Researcher: The binder covers a mostly helical surface of Immunity protein 51 from Actinokineospora iranica, where leucines and alanines lie among charged side chains.

The target sequence is: MILNWPVLVFDFDLVPYVVHDQRYLVGIAESPETVDELVAVFDSEGNRFRVEFTGEIPGLIPEGGDAEELRGMVRQAVTRYPKEFTKVLQAAEIDTLPISDLVRLVCARIKV

The starting nanobody, numbered sequentially like the target, is: EVQLVESGGGLVQAGGSLRLSCVASGIIFDDSVMAWYRQPPGNERDWVATIIRSSTIYADSVKGRFTVSRDNAKNTLYLQMNSLEPEDTATYYCWDLDSDIWGQGTLVTVSS

In silico complex, binder last:
């Protein structure tokens, strides 16, 4: 499985982050405790990963699962943070875009 | 520098048609994610439609009446509006996802 940057990362509160390369990943995943707070990663083609230390640095490990889980996570994020997302993420977009396009849409609408 | 310029708005009778144009400069247009929004008088901006790659997604209120298309050679996004109703009265804006740039808008007034 080939990793396609950027990747969309969700923490345990479903706050999304856009991670553009390995250096940025190192910056947000500094320790095992920080990694435990990152609950999902989707690359730009919609493939799922998890963050895990492989030695001294964080890495993205391919993870099985249904890519459609992204839709649920995005819907929950909009519900939890409506002021941040209601103008820029529509239910019809979340429910009907191909997963890779949804990742790109969310990444573009998050200002990080 | 990204610029978007909408045109084609005007006064039209209910049941009529209009085609709006959004000419883009400064972007790679072929694979861009773009959207149409509208702002009814005295109200907030509402989503109308999104186009990404080969996908087009429409708000329920315009589905079947409005069609988004693009001409990559002219860097132009179109909104074909048919069967117009007075509630379609609004300033229409195009939006480019990657640059997060909006046009200045074009006013559509639908008379009963």
């Amino acid at each position: 499985m080939i990793l396609n940057w950027p990747v969309l990362v969700f923490d345990f509160d479903l706050v999304p982050y856009v991670v553009h390369d390995q250096r940025y990943l190192v910056g947000i995943a500094e320790s095992p405790e920080t990694v435990d707070e990152l609950v999902a990663v989707f690359d730009s083609e919609g493939n799922r990963f998890r963050v895990e230390f492989t030695g001294e640095i964080p890495g993205l490990i391919p993870e099985g699962g249904d890519a459609e889980e992204l839709r649920g996570m995005v819907r929950q994020a909009v519900t939890r943070y409506p002021k941040e997302f209601t103008k820029v993420l529509q239910a019809a977009e979340i429910d009907t875009l191909p997963i890779s396009d949804l990742v790109r849409l969310v990444c573009a609408r998050i200002k990080v | 520098e990204v610029q978007l310029v909408e045109s084609g708005g005007g006064l039209v009778q209910a049941g009529g048609s209009l085609r709006l144009s959004c000419v883009a400069s400064g972007i790679i247009f072929d694979d861009s994610v773009m959207a149409w929004y509208r702002q009814p008088p005295g109200n907030e901006r509402d989503w109308v439609a999104t186009i990404i790659r080969s996908s087009t997604i429409y708000a329920d209120s315009v589905k079947g009446r409005f069609t988004v298309s693009r001409d990559n050679a002219k860097n132009t996004l179109y909104l074909q509006m048919n069967s117009l109703e007075p509630e379609d009265t609004a300033t229409y804006y195009c939006w480019d996802l990657d640059s997060d740039i909006w046009g200045q808008g074009t006013l559509v007034t639908v008379s009963s």

Modeller: All structures and binding outcomes here are computed, not measured. The nanobody meets that surface through CDR2, CDR3 and its framework. Each mutant is built on and compared with the incumbent, the best design so far.

Researcher: Is the Ile57Val mutant a stronger or weaker binder than the start?

Modeller: Stronger, by prediction, and it becomes the incumbent. One carbon smaller, this CDR2 side chain still rests against target Ala92 and Leu97 but trades Thr96 for Glu93, perhaps a more comfortable fit.

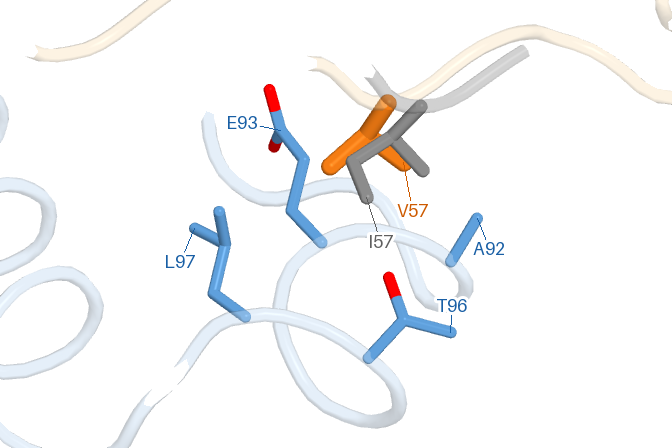
Ile57Val, with the old side chain gray, the new one orange, and target Ala92, Glu93, Thr96 and Leu97 blue. Here and below, any dashes link polar atoms that lie close in one sampled model; only those that persist from model to model count as bonds in the text.

Researcher: Could Ser55Arg, Val57Phe and Asp98Ile give a tighter hold?

Modeller: No, a far looser predicted hold, with no reliable pose. In the incumbent, Ser55 hydrogen-bonds to target Asp101, and CDR3's Asp98 grazes target Ala108. Two bulky CDR2 replacements may crowd the interface, though neither is isolated.

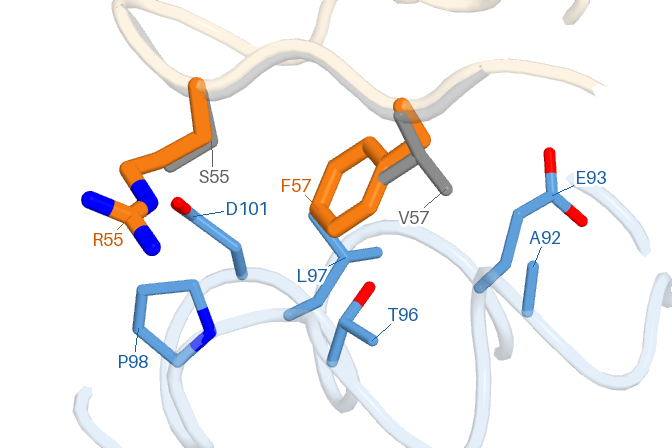
Val57Phe and Ser55Arg overlaid on the earlier pose, near target Ala92 and Asp101.

Researcher: Do Arg53Leu, Val57Ser and Tyr58Asn tend to improve or spoil binding?

Modeller: They are expected to spoil it badly, and no clear pose emerges. These CDR2 replacements remove Arg53, which forms salt bridges with target Glu45 and Asp101, the nonpolar Val57, and Tyr58, which brushes target Ala92. Their effects cannot be separated.

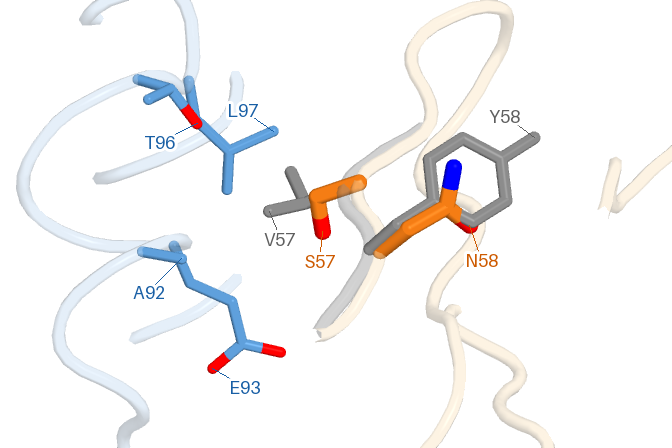
Val57Ser and Tyr58Asn overlaid on the earlier pose, near target Ala92 and Glu93.

Researcher: What does Ser55Phe do to the interaction?

Modeller: It greatly loosens the modelled interaction. The ring meets target Pro98 but cannot supply serine's hydrogen bond to Asp101. The pose shifts and binder Arg53 loses target Glu45, suggesting that position 55 suits something small and polar.

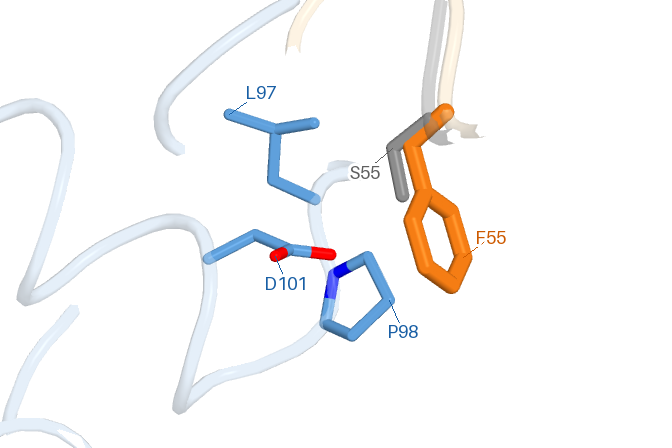
Ser55Phe beside target Leu97, Pro98 and Asp101.

Researcher: How should Ser32Lys affect complex formation?

Modeller: It is predicted to favour it, and is kept. Neither side chain at this CDR1 position steadily contacts the target, so the benefit may be indirect: binder Arg53 gains a hydrogen bond to the target's Ser100 backbone, and binder Trp95 reaches target Lys87.

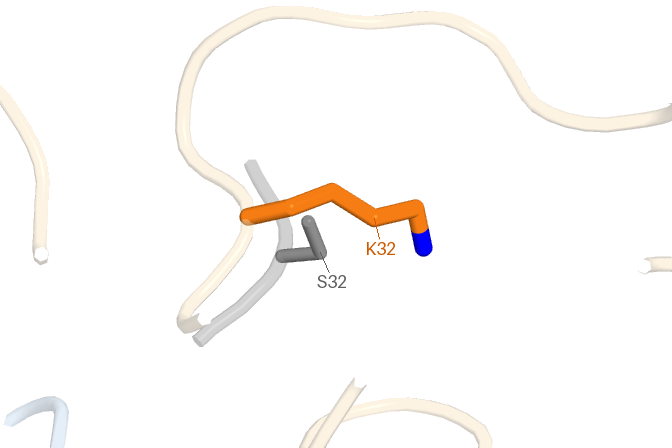
Ser32Lys, with no target residue near enough to draw.

Researcher: Imagine adding Phe29Ile, Ser54Glu and Leu97Ile. How would affinity compare?

Modeller: Predicted affinity is higher, so all three carry forward. In CDR3, Ile97 keeps leucine's contact with target Arg109 and adds Ala108. Positions 29 in CDR1 and 54 in CDR2 make no steady contact before or after, while binder Arg53 loses target Glu45 and the Ser100 backbone. The contacts do not clearly explain the gain.

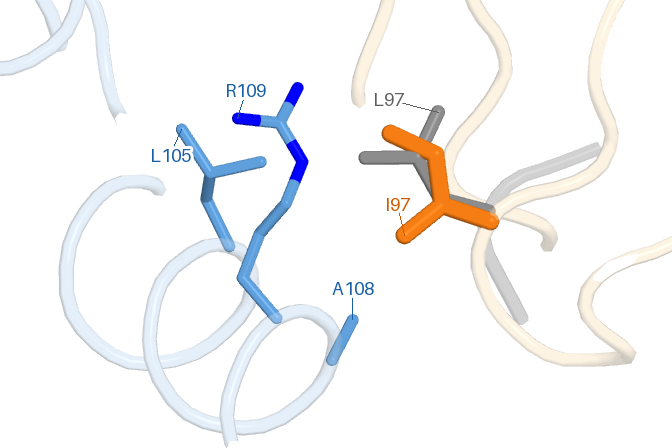
Binder Leu97Ile beside target Leu105, Ala108 and Arg109.

Researcher: Is a mutant with Ser55Glu and Tyr58Trp stronger or weaker?

Modeller: Far weaker in the prediction, with no settled pose. Glutamate puts a negative charge where serine bonded to target Asp101, plausibly repelling it. Tryptophan enlarges a residue that only skimmed target Ala92, and may contribute.

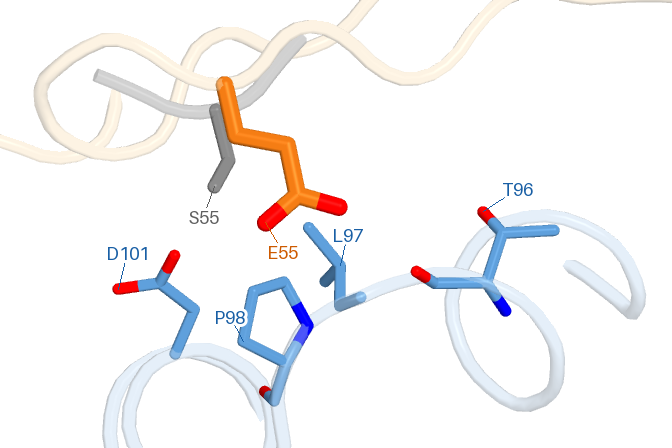
Ser55Glu overlaid on the earlier pose, near target Pro98 and Asp101.

Researcher: Could Val33Asn with Arg53Tyr tighten the hold?

Modeller: No, the computed hold is much looser and the placement uncertain. CDR1's Val33 lay against target Arg104, while binder Arg53 bonded to target Ser100 and Asp101. Tyrosine cannot form that salt bridge to Asp101, though either replacement could be responsible.

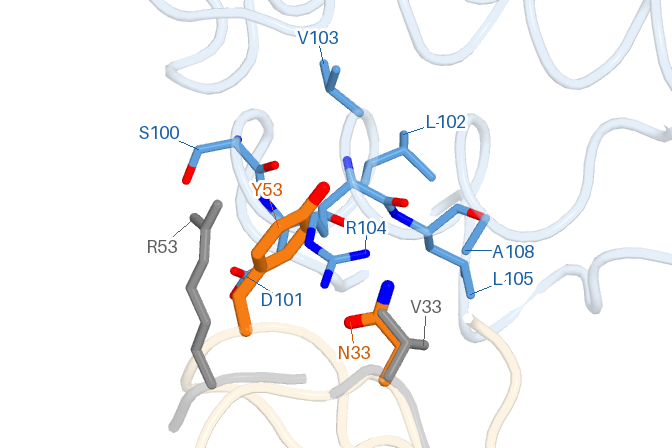
Arg53Tyr and Val33Asn overlaid on the earlier pose, near target Ser100, Asp101 and Arg104.

Researcher: Does Trp95Gln improve or spoil binding?

Modeller: It is predicted to spoil it. This CDR3 tryptophan lies against target Lys87 and Arg109, whereas glutamine scarcely reaches Lys87. A broad ring probably covers those long side chains better.

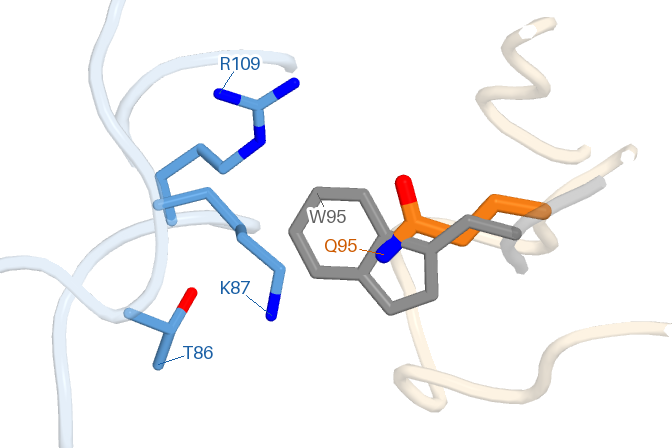
Trp95Gln beside target Thr86, Lys87 and Arg109.

Researcher: Say what Ile52Ser does to the interaction.

Modeller: It loosens it sharply in the model. This CDR2 isoleucine nestles among target Leu97, Asp101, Arg104 and Leu105. Serine keeps only Asp101, hydrogen-bonding to it as binder Ser55 stops doing so. New contacts elsewhere apparently cannot repay the lost nonpolar packing.

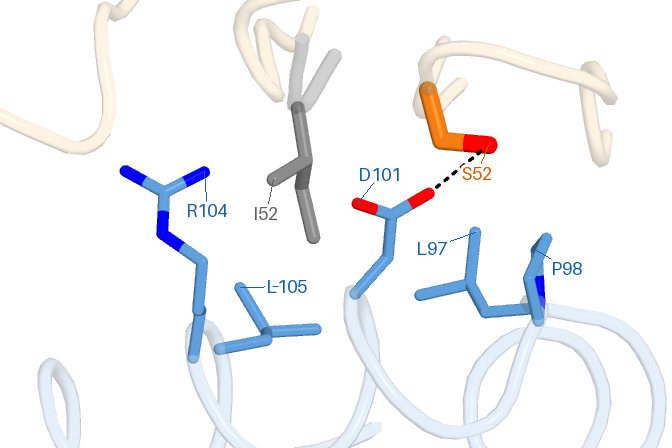
Ile52Ser among target Leu97, Asp101, Arg104 and Leu105.

Researcher: What is the prediction for complex formation with Val33Thr and Ile97Phe?

Modeller: It is predicted to be strongly disfavoured. Phenylalanine retains target Ala108 and Arg109, but threonine leaves target Arg104 and only grazes Leu105. Binder Asp31 and Asp98 also lose their bonds to that arginine, which may outweigh salt bridges gained elsewhere.

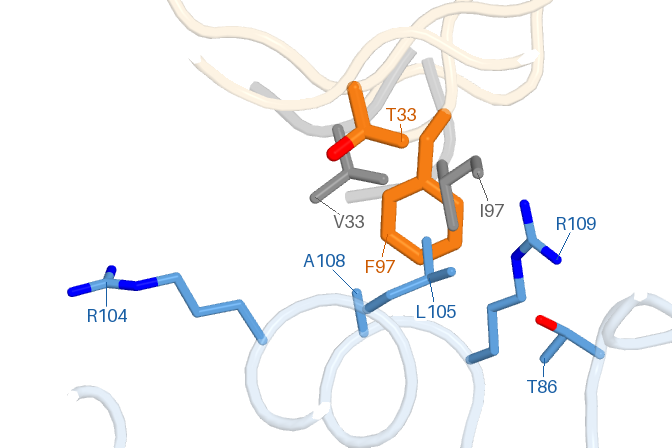
Ile97Phe and Val33Thr beside target Arg104, Leu105, Ala108 and Arg109.

Researcher: Suppose only Ile52Val and Ile97Val are made. How would affinity compare?

Modeller: Expected affinity is higher, making this the incumbent. Both valines keep the isoleucines' target partners. Binder Trp47 gains a hydrogen bond to target Glu93, binder Arg53 regains the target's Ser100 backbone, and binder Trp95 adds target Thr86. Together, the smaller side chains may let the surfaces settle closer.

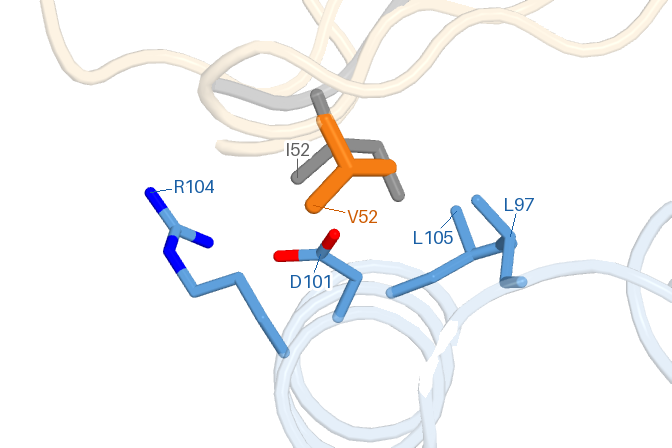
Ile52Val among target Leu97, Asp101, Arg104 and Leu105.

Researcher: Is the Arg53Glu mutant stronger or weaker?

Modeller: Much weaker, as modelled, with no dependable pose. The incumbent's arginine pairs with target Glu45 and Asp101 and hydrogen-bonds to Ser100 and the backbones of Ser44 and Ser100. Reversing its charge probably turns attraction into repulsion.

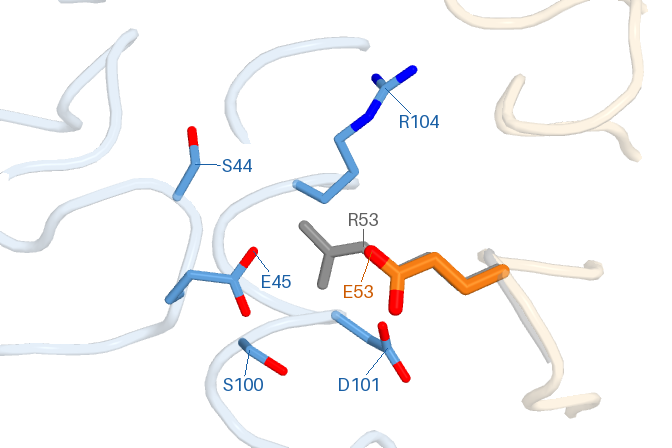
Arg53Glu overlaid on the earlier pose, near target Glu45, Ser100 and Asp101.

Researcher: Could Arg53Asn, Val97Lys and Asp98Leu give a tighter hold?

Modeller: No, a far looser one is predicted, and the pose is unresolved. Asparagine lacks arginine's reach and charge, lysine brings positive charge toward target Arg109, and leucine cannot keep Asp98's salt bridge with target Arg104. Any of these could matter.

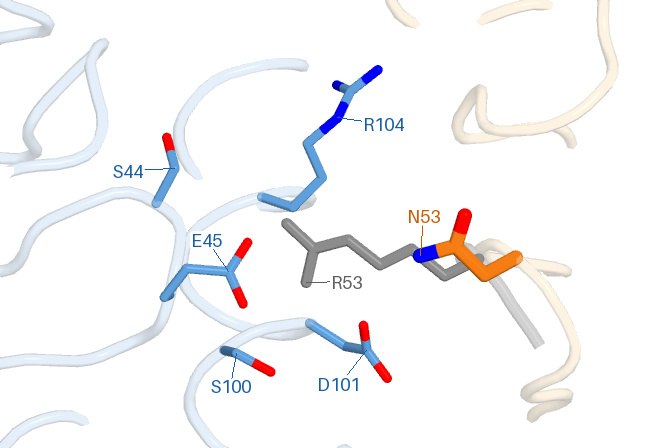
Arg53Asn overlaid on the earlier pose, near target Ser44, Glu45 and Asp101.

Researcher: Does Val97Thr tend to help or harm binding?

Modeller: It tends to harm predicted binding. Threonine has valine's shape and still meets target Ala108 and Arg109, but its hydroxyl may suit that spot poorly. Binder Asp31 and Val33 also lose target Arg104.

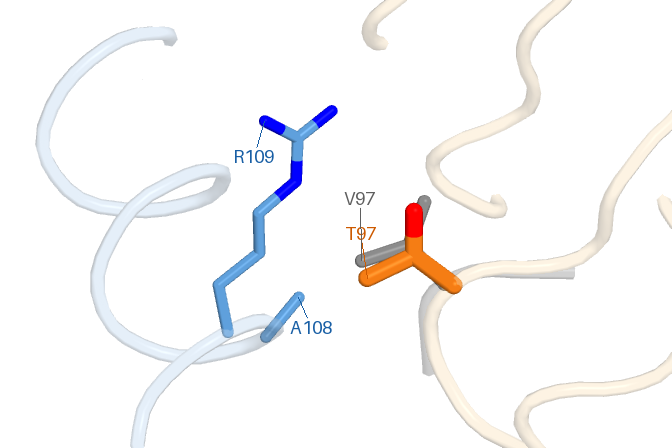
Val97Thr beside target Ala108 and Arg109.

Researcher: What does Thr50Asn do to the interaction?

Modeller: It greatly loosens the computed interaction. Both residues at this CDR2 position touch and hydrogen-bond to target Glu93, so the direct contacts do not explain it. Disturbed neighbours might: binder Tyr37 loses target Lys87, and binder Trp47 and Arg53 each lose a hydrogen bond.

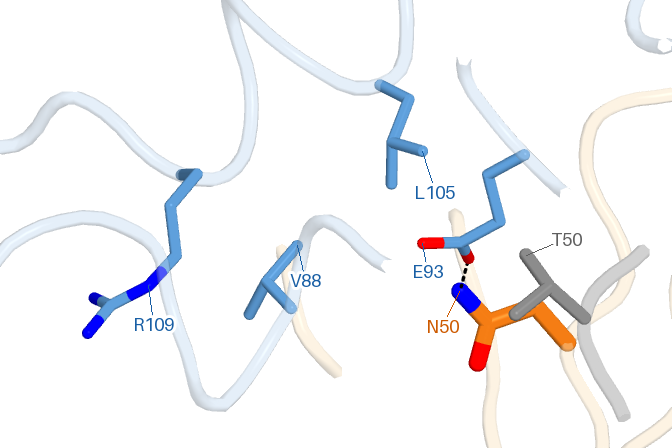
Thr50Asn beside target Val88, Glu93 and Leu105.

Researcher: How should Lys32Asp, Val33Ile and Val97Leu affect complex formation?

Modeller: They are predicted to disfavour it. Position 32 loses its faint touch on target Arg104, position 33 moves from target Arg104 and Ala108 to Leu105, and position 97 keeps its partners. Binder Asp31 loses its backbone bond to target Arg104 too, so poorer engagement there may be the cost.

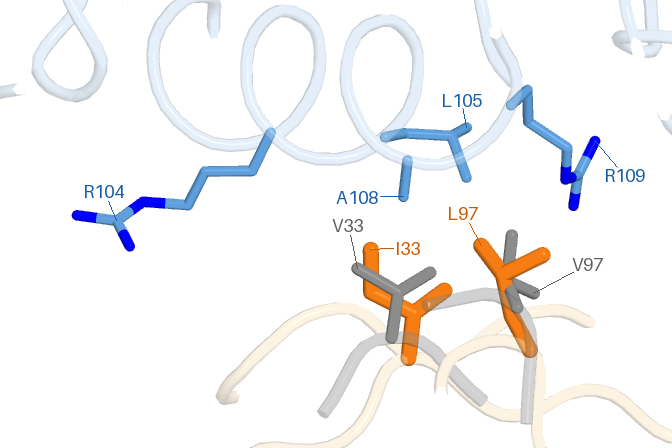
Val33Ile and Val97Leu beside target Arg104, Leu105, Ala108 and Arg109.

Researcher: Imagine Val52Pro alone. How would affinity compare?

Modeller: Predicted affinity is far lower, without a credible pose. Valine sits among target Leu97, Asp101, Arg104 and Leu105. Proline is also nonpolar, but it constrains the backbone and removes an amide hydrogen, possibly distorting CDR2.

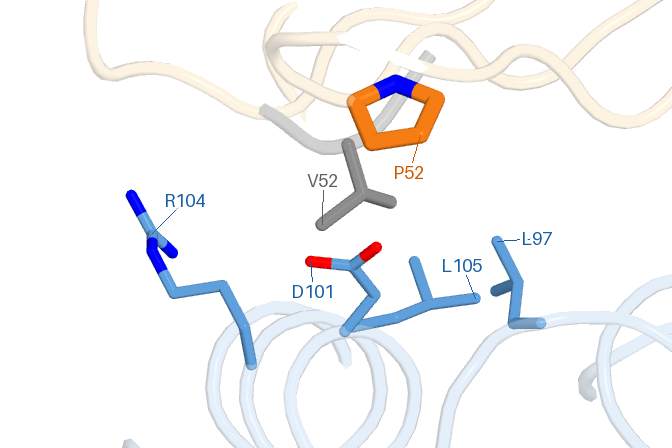
Val52Pro overlaid on the earlier pose, near target Leu97, Asp101 and Leu105.

Researcher: Is a mutant with Arg53Phe, Val97Leu and Asp98Asn stronger or weaker?

Modeller: Far weaker by prediction, and it cannot be placed reliably. It lacks the charges that paired with target Glu45, Asp101 and Arg104, and adds bulk near Ala108. Lost salt bridges are a likely cause, though no replacement is isolated.

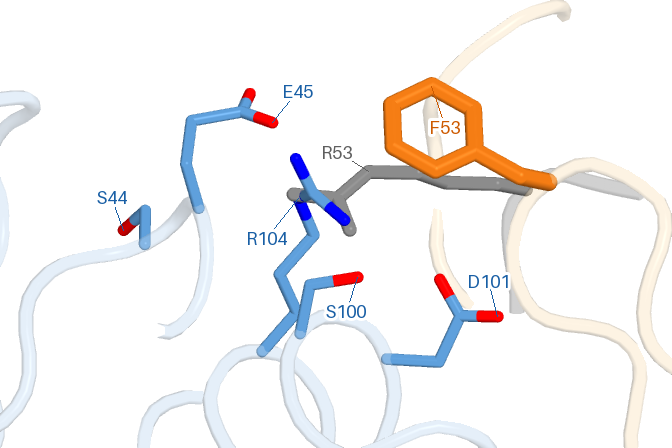
Arg53Phe with target Glu45, Ser100, Asp101 and Arg104.

Researcher: Which design is best overall?

Modeller: The one carrying Phe29Ile, Ser32Lys, Ile52Val, Ser54Glu, Ile57Val and Leu97Val. It is predicted to bind far better than the start, with a confidently modelled interface.

Its sequence is: EVQLVESGGGLVQAGGSLRLSCVASGIIIDDKVMAWYRQPPGNERDWVATIVRESTVYADSVKGRFTVSRDNAKNTLYLQMNSLEPEDTATYYCWDVDSDIWGQGTLVTVSS

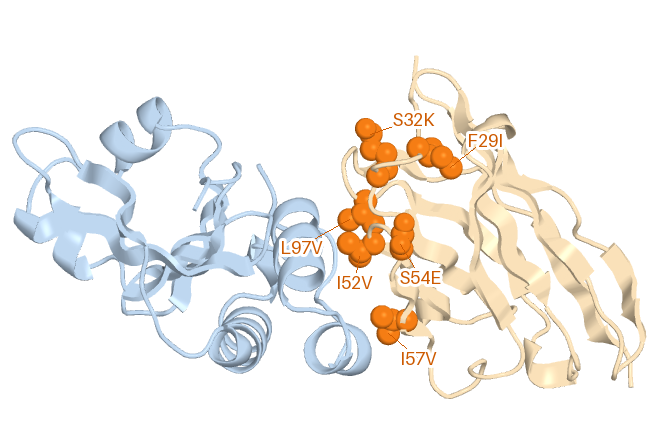
The final complex, target pale blue and binder pale orange, with side chains that differ from the start as orange spheres.

Researcher: What does this target want from a binder?

Modeller: The predictions favour arginine at binder position 53, facing target Glu45 and Asp101, with serine at 55 bonding to that aspartate and threonine at 50 meeting target Glu93. They favour tryptophan at 95 across target Lys87 and Arg109, and compact nonpolar valines at 52, 57 and 97, although the gains at 52 and 97 come only as a pair. Binder Val33 and Asp98 seem worth keeping against target Arg104, on evidence from combined replacements.

They argue against removing the positive charge at 53, adding bulk at 55, putting asparagine at 50 or proline at 52, and exchanging nonpolar packing for polar side chains at 52, 95 or 97.